Q: Which surface does this nanobody cover, and on what protein? These are the starting sequences.

Target: MPALRVVTGPAPDALAGLPAPDAVFVGGGVTAPGLLDGCWDALRPAGRLVVHAVTLESERELTLRHAALGGSLTRISVEHAEPLGSLTGWAPSRAVTQWAVTVPEAAGTDEPVPSGTPGEDAR

Binder: QVQLQESGGGLVQAGGSLRLSCAASGGTVVPLTMGWFRQAPGKEREFVAASRYFSGDTYYADSVRGRFTISRDNAKNTVYLEMNSLKPEDTAVYYCAASWRHRIGGFEPSSYAFWGQGTQVTVSS

Computed backbone of the complex, before any changes:
């Protein structure tokens, strides 16, 4: 029986050495410097980025990126039936903000992220 | 489809200053990297400066560092190049360039998908 193989690590490091993905999901760490930029740059043209946020700080980052890059912004709320004393009640989960966006089609040589020297002055 | 329009070129005496502008329009997304290249007659197009949208990081060619300043007005999708202490060697056609990508290490023309028509800068001695 084949098993699902999960490779774990910080998103930028976990992408190293892999072919350019068709889709990336980010379930946390949204405010980490460079994370969303790295994910965006790793995707193929027409690739999909989907990001979830549950904190106001992360949601703020998603709304800023949505304003600049487009896509859809969705609030997701789920409630589960669970025991409430001898009866049953609804227990809400924390709402999730989802930003979903497509990397533009390339015109010319708009390749996925090359290796380079981040953060330095040009040369 | 992003369109780039440069302005601000002209004739200036050595030691003078110019400010170039490049406005991006027509795209559904903001270009994440915008910058400037230049091409002197008989030479290849060379990198001048670039700015990133979210981080605001700036990059300069060594030949212009300390004399040129790139800045970006994200609200207007416009990048500026303040050129001070101009030398005759700065004479070139200046091109605005843009990419959908963050473009870490994007100092080559092939890293940019969109180009303006260019604006002439002439520095007389």
């Amino acid at each position: 029986m084949p098993a699902l193989r999960v490779v774990t690590g910080p998103a930028p490091d976990a992408l190293a050495g892999l072919p350019a993905p068709d889709a990336v999901f980010v379930g946390g760490g949204v405010t980490a410097p460079g994370l969303l930029d790295g994910c965006w740059d790793a995707l193929r043209p027409a690739g999909r980025l989907v990001v979830h946020a549950v904190t106001l700080e992360s949601e703020r980052e998603l709304t800023l990126r949505h304003a600049a890059l487009g896509g859809s912004l969705t609030r997701i709320s789920v409630e589960h039936a669970e025991p409430l004393g001898s009866l049953t009640g609804w227990a809400p989960s924390r709402a999730v903000t989802q930003w979903a966006v497509t990397v533009p089609e390339a015109a010319g040589t708009d390749e996925p992220v090359p290796s380079g020297t981040p953060g330095e002055d040009a040369r | 489809q992003v369109q780039l329009q440069e302005s601000g070129g002209g004739l200036v005496q050595a030691g003078g200053s110019l400010r170039l502008s490049c406005a991006a329009s027509g795209g559904t997304v903001v270009p994440l990297t915008m910058g400037w290249f230049r091409q002197a007659p008989g030479k290849e197009r060379e990198f001048v400066a670039a700015s990133r949208y979210f981080s605001g990081d700036t990059y300069y060619a060594d030949s212009v560092r300390g004399r040129f300043t790139i800045s970006r007005d994200n609200a207007k999708n416009t990048v500026y190049l303040e050129m001070n202490s101009l030398k005759p060697e700065d004479t070139a056609v200046y091109y605005c360039a843009a990419s959908w990508r963050h473009r870490i290490g994007g100092f080559e023309p092939s890293s940019y998908a969109f180009w303006g028509q260019g604006t002439q800068v002439t520095v007389s001695s």

A: It covers a helical patch and nearby loops on precorrin-6Y C(5,15)-methyltransferase (decarboxylating) from Actinomycetes, including the target's Asp37, Trp40, Asp41, Ala68 and Leu69. All structures and binding effects here are computed, not measured. Numbering runs sequentially along each chain, without an antibody scheme.

Q: The binder's Ser99 and Phe107, in CDR3, make no steady target contact. Does Ser99Asp/Phe107Ile make it stick better?

A: No, predicted binding stays roughly where it was. Neither new residue engages the target, though the pose shifts and binder Val29 reaches target Pro104. The starting design remains the parent sequence.

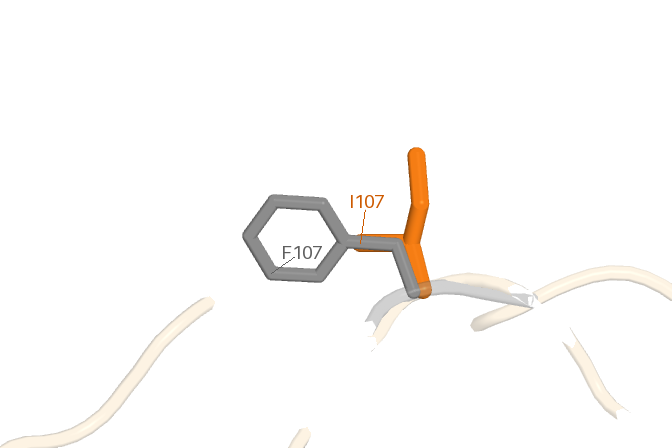
Phe107Ile is shown with the old binder overlaid on the new pose, the old side chain gray and the new orange; target residues, otherwise blue, are too distant to appear. Dashes in these pictures mark polar contacts in a single prediction; the text goes by what most predictions agree on, which may be fewer bonds.

Q: Binder Val30, in CDR1, rests against target Ala68 and shares a backbone hydrogen bond with it. Arg101, in CDR3, hydrogen-bonds to the target backbone at Trp40, Asp41 and Leu43. What's the likely effect of Val30Ile/Arg101Val?

A: Likely a loss in predicted binding, so both edits are dropped. No reliable pose emerges. Valine cannot make arginine's side-chain hydrogen bonds, but either edit could be responsible.

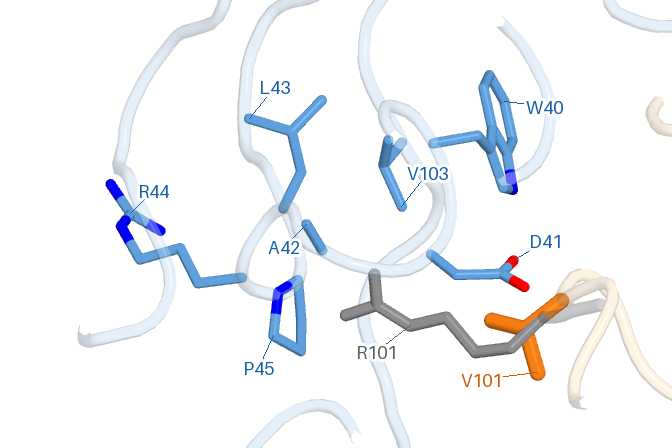
Arg101Val is shown with target residues including Trp40, Asp41 and Leu43.

Q: In CDR3, Trp100 has a backbone hydrogen bond to target Trp40 and lies against target Pro104 and Asp110, while binder Pro109 has no lasting contact. Tell me whether Trp100Tyr/Pro109Arg binds better or worse.

A: Better, by prediction, and it becomes the parent sequence. In a shifted pose, Tyr100 makes backbone hydrogen bonds to target Trp40 and Asp110 and touches target Pro104 and Ala106. Binder Val29 also meets that proline, while Arg109 has no steady partner. The smaller ring may fit this loop more easily, though neither edit is isolated.

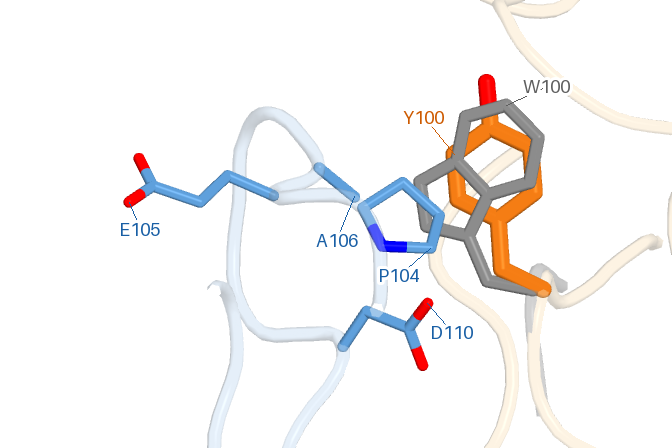
Trp100Tyr is shown with target Pro104, Glu105, Ala106 and Asp110.

Q: His102, in CDR3, touches target Asp37 and bonds through its backbone to target Asp41. Does His102Ala leave binding intact?

A: Yes, and predicted binding improves, so the edit is kept. Alanine preserves both contacts, although the pose moves and binder Arg103 loses a hydrogen bond to target Glu111's backbone. A small side chain probably sits more comfortably against this helix.

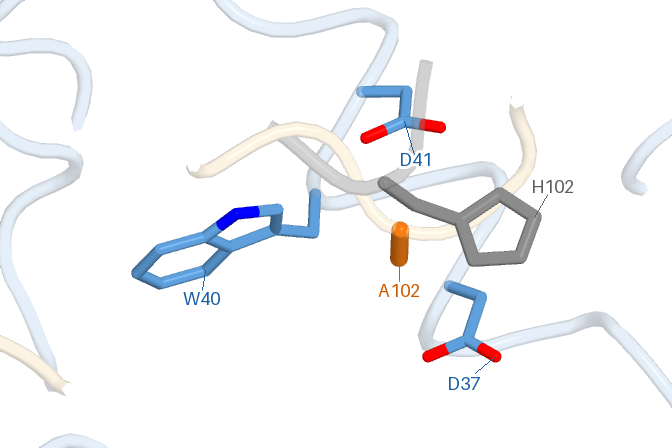
His102Ala is shown with target Asp37, Trp40 and Asp41.

Q: Ser99 and Ser111, in CDR3, lack steady target contacts. True or false: Ser99Asn/Ser111Asp would cost some binding.

A: False; modelled binding is retained, and the parent sequence stands. Neither replacement finds a stable partner. The pose shifts and binder Trp115 meets target Pro112, without evident benefit.

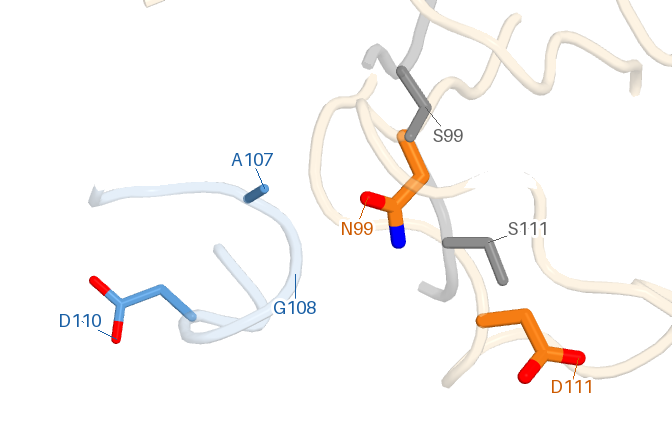
Ser99Asn/Ser111Asp is shown with target Ala107, Gly108 and Asp110.

Q: Binder Arg52, in CDR2, has no steady contact, and Arg101 now leans on target Asp41. With Arg52Gln/Arg101Lys, does the binder hold on any differently?

A: Yes, it is predicted to hold on better, and both edits carry forward. Lys101 touches target Asp41 and hydrogen-bonds to its backbone, while Gln52 stays unengaged. As the pose shifts, framework Arg45 gains a salt bridge with target Glu111 and a hydrogen bond to target Pro112's backbone. These contacts may explain the gain, which cannot be assigned to one edit.

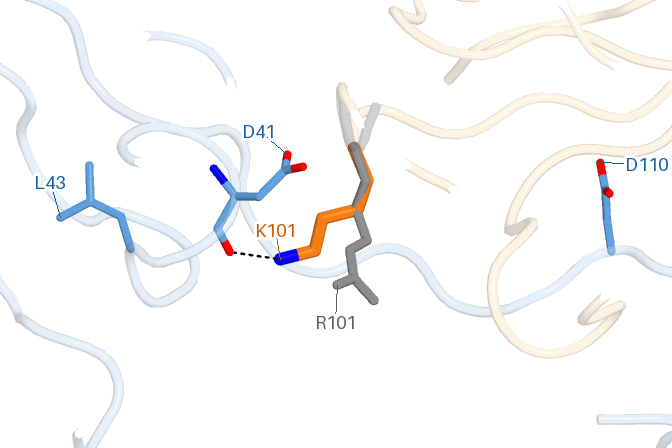
Arg101Lys is shown with target Asp41, Leu43 and Asp110.

Q: Binder Ala102 touches target Asp37 and makes a backbone bond to target Asp41. Does Ala102Phe make the binder stick better?

A: No, it makes predicted binding far worse, so alanine stays. The ring adds packing against target Trp40 and Asp41, but binder Arg103 comes off target Asp37, and contacts along the target's Thr109 to Glu111 rearrange. A bulky, nonpolar ring probably fits poorly beside two aspartates.

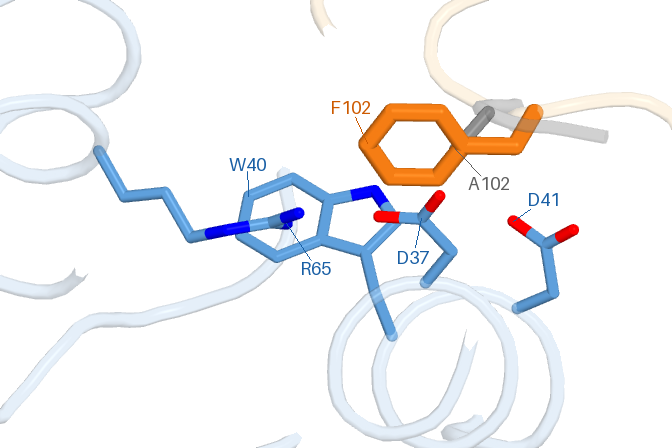
Ala102Phe is shown with target Asp37, Trp40, Asp41 and Arg65.

Q: Binder Tyr100 currently rests on target Pro104, with its backbone bonded to target Trp40. What's the likely effect of Tyr100His?

A: Likely no real change in computed binding, so tyrosine stays. Histidine keeps both contacts, suggesting that either ring can cover the proline.

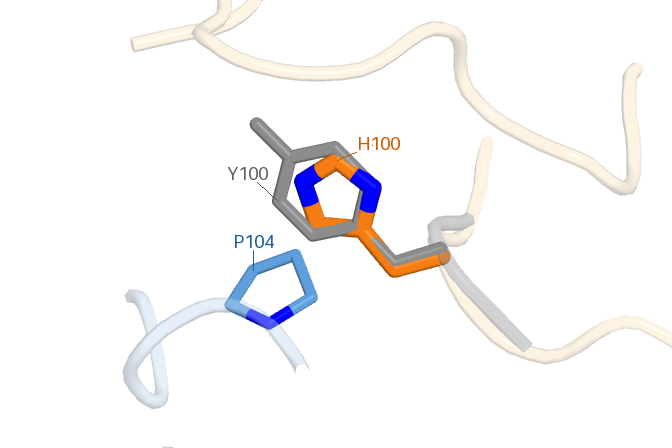
Tyr100His is shown with target Pro104.

Q: Binder Ala102 contacts target Asp37 and Asp41, while Tyr112, also in CDR3, just grazes target Thr109. Tell me whether Ala102Tyr/Tyr112Phe binds better or worse than the parent sequence.

A: Far worse in the prediction, and neither edit is kept. Tyr102 retains alanine's contacts, Phe112 has no steady partner, and the binder's backbone bonds move from target Asp110 to Thr109. Bulk at 102 is again a plausible cause, though Tyr112Phe may contribute.

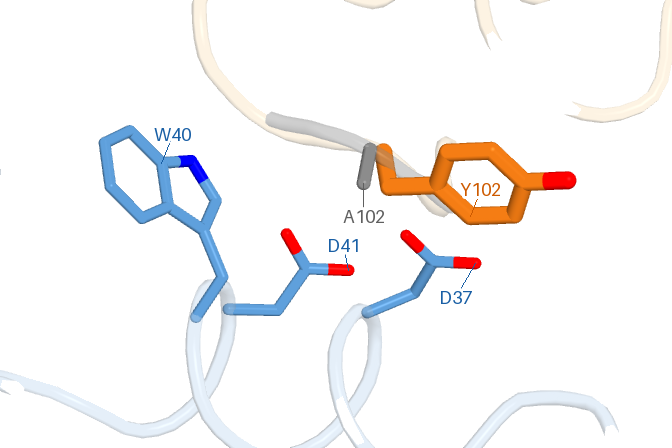
Ala102Tyr is shown with target Asp37, Trp40 and Asp41.

Q: Arg103, in CDR3, lies against target Asp37 and has a backbone bond to target Asp41. Does Arg103Asn leave binding intact?

A: Yes, predicted binding is essentially untouched, and the parent sequence stands. Asparagine keeps the backbone bond but gives up the packing. The binder's backbone bonds to target Asp110 also disappear as one to Thr109 forms, so that rearrangement alone probably doesn't explain the losses with rings at 102.

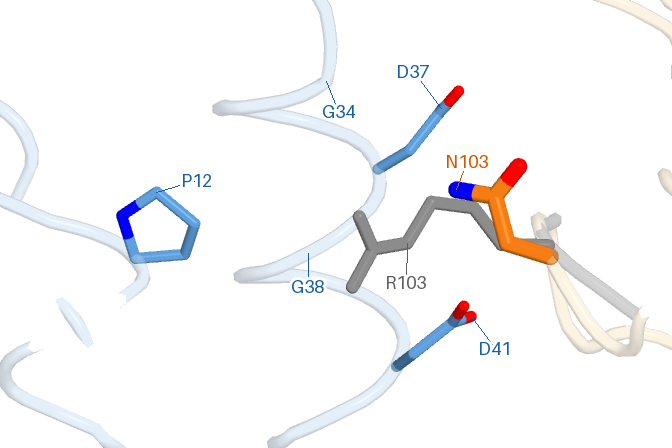
Arg103Asn is shown with target residues including Asp37, Gly38 and Asp41.

Q: Leu32, in CDR1, nestles against target Trp40 and Leu69, and binder Tyr112 brushes target Thr109. True or false: Leu32Lys/Tyr112Phe would cost some binding.

A: True, the predicted loss is large, and the variant is set aside. Its placement is too uncertain to read contacts. A charge on this hydrophobic patch is probably costly, but the lysine's effect is not isolated.

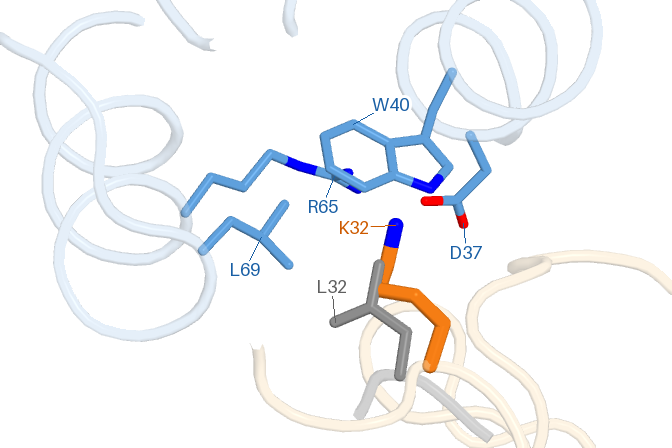
Leu32Lys is shown with target Asp37, Trp40, Arg65 and Leu69.

Q: Phe54, in CDR2, covers target Arg65, Ala68 and Leu69, and binder Arg109 now forms a salt bridge with target Glu111. If we swap in Phe54Tyr/Arg109Asn, does the binder hold on differently?

A: Yes, it is expected to lose much of its hold, so the parent sequence stays. In the altered pose, Tyr54 touches only target Arg65, and Asn109 merely skims target Pro112. Binder Arg45 also loses its salt bridge and hydrogen bond. Both a hydroxyl near nonpolar residues and the lost charge pairing could matter.

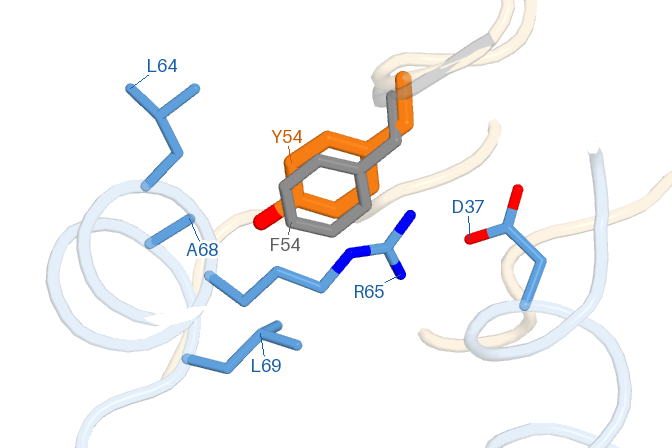
Phe54Tyr is shown with target residues including Arg65, Ala68 and Leu69.

Q: Binder Lys101 touches target Asp41 and hydrogen-bonds to its backbone. Does Lys101Leu make the binder stick better?

A: No, modelled binding stays about level, and lysine remains. Leucine keeps the packing without the hydrogen bond, suggesting that neither that bond nor the charge is essential.

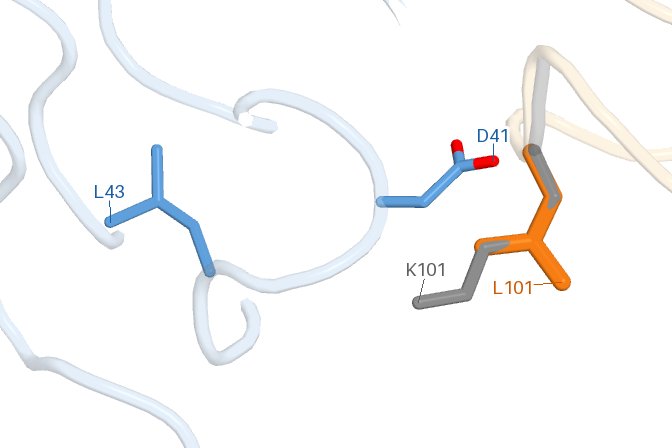
Lys101Leu is shown with target Asp41 and Leu43.

Q: Binder Leu32 sits against target Trp40 and Leu69. What's the likely effect of Leu32Trp?

A: Likely a large loss in predicted binding, so leucine stays. Tryptophan keeps both partners, reaches target Arg65 and hydrogen-bonds to target Asp37. However, binder Arg103 leaves that aspartate, and backbone bonds to target Asp110 vanish. Despite its added contacts, the ring may be too large for this spot.

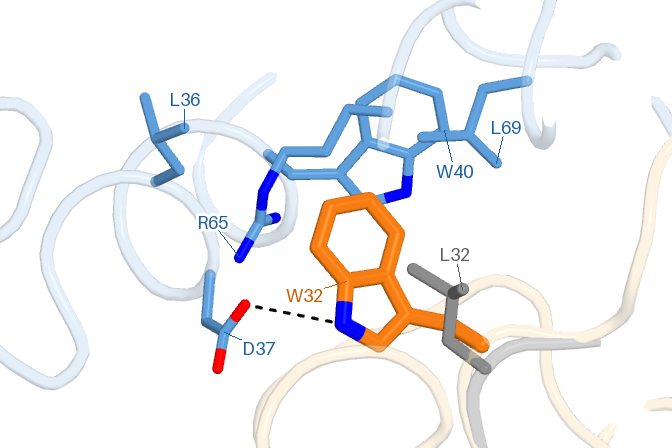
Leu32Trp is shown with target residues including Asp37, Trp40, Arg65 and Leu69.

Q: Binder Arg103 has its contact with target Asp37 and backbone bond to target Asp41. Tell me whether Arg103Lys binds better or worse.

A: Neither; predicted binding looks about equal, and arginine stays. Lysine, also long and positive, preserves both interactions.

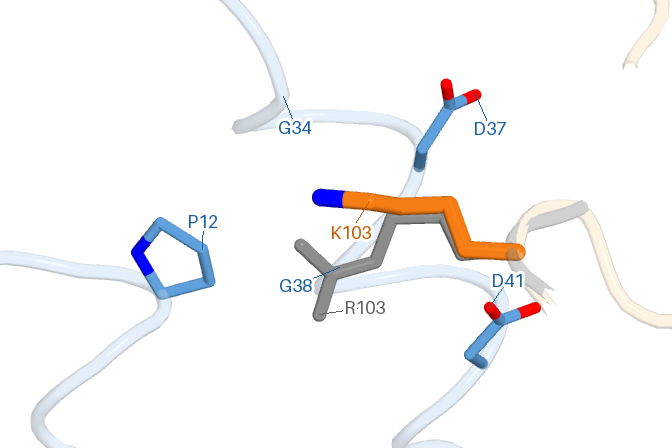
Arg103Lys is shown with target residues including Asp37, Gly38 and Asp41.

Q: Which design comes out best overall?

A: Arg52Gln/Trp100Tyr/Arg101Lys/His102Ala/Pro109Arg is predicted to bind far better than the start, with moderate confidence in its interface.

Its sequence is: QVQLQESGGGLVQAGGSLRLSCAASGGTVVPLTMGWFRQAPGKEREFVAASQYFSGDTYYADSVRGRFTISRDNAKNTVYLEMNSLKPEDTAVYYCAASYKARIGGFERSSYAFWGQGTQVTVSS

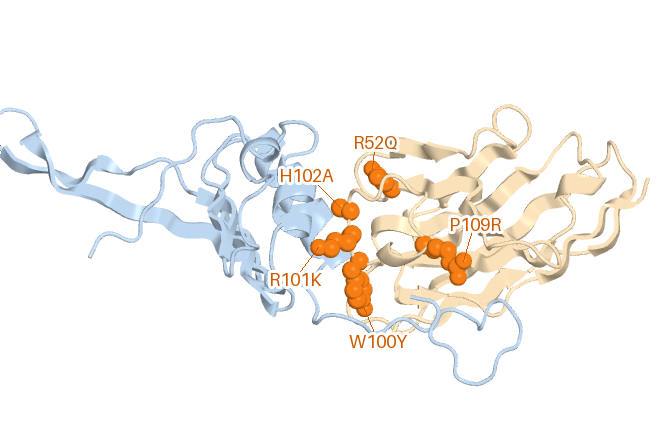
The final complex is shown with the target pale blue, the binder pale orange and side chains that differ from the start as orange spheres.

Q: What does this target want from a binder?

A: The predictions favor nonpolar cover for the target's Trp40, Ala68 and Leu69, supplied by binder Val29, Val30, Leu32 and Phe54. Binder positions 100 to 103 hold the target's Trp40 and Asp41 largely through backbone hydrogen bonds. Tyrosine or histidine suits 100, lysine or leucine suits 101, small alanine suits 102, and 103 accepts arginine, lysine or asparagine. Positive side chains at binder 45 and 109 pair with target Glu111, though their separate worth is unknown.

The predictions argue against a large ring at 102 and tryptophan at 32. Less certainly, because these edits come in pairs, they also disfavor lysine at 32, Val30Ile/Arg101Val and Phe54Tyr/Arg109Asn. On this surface, fit appears to matter more than extra contacts.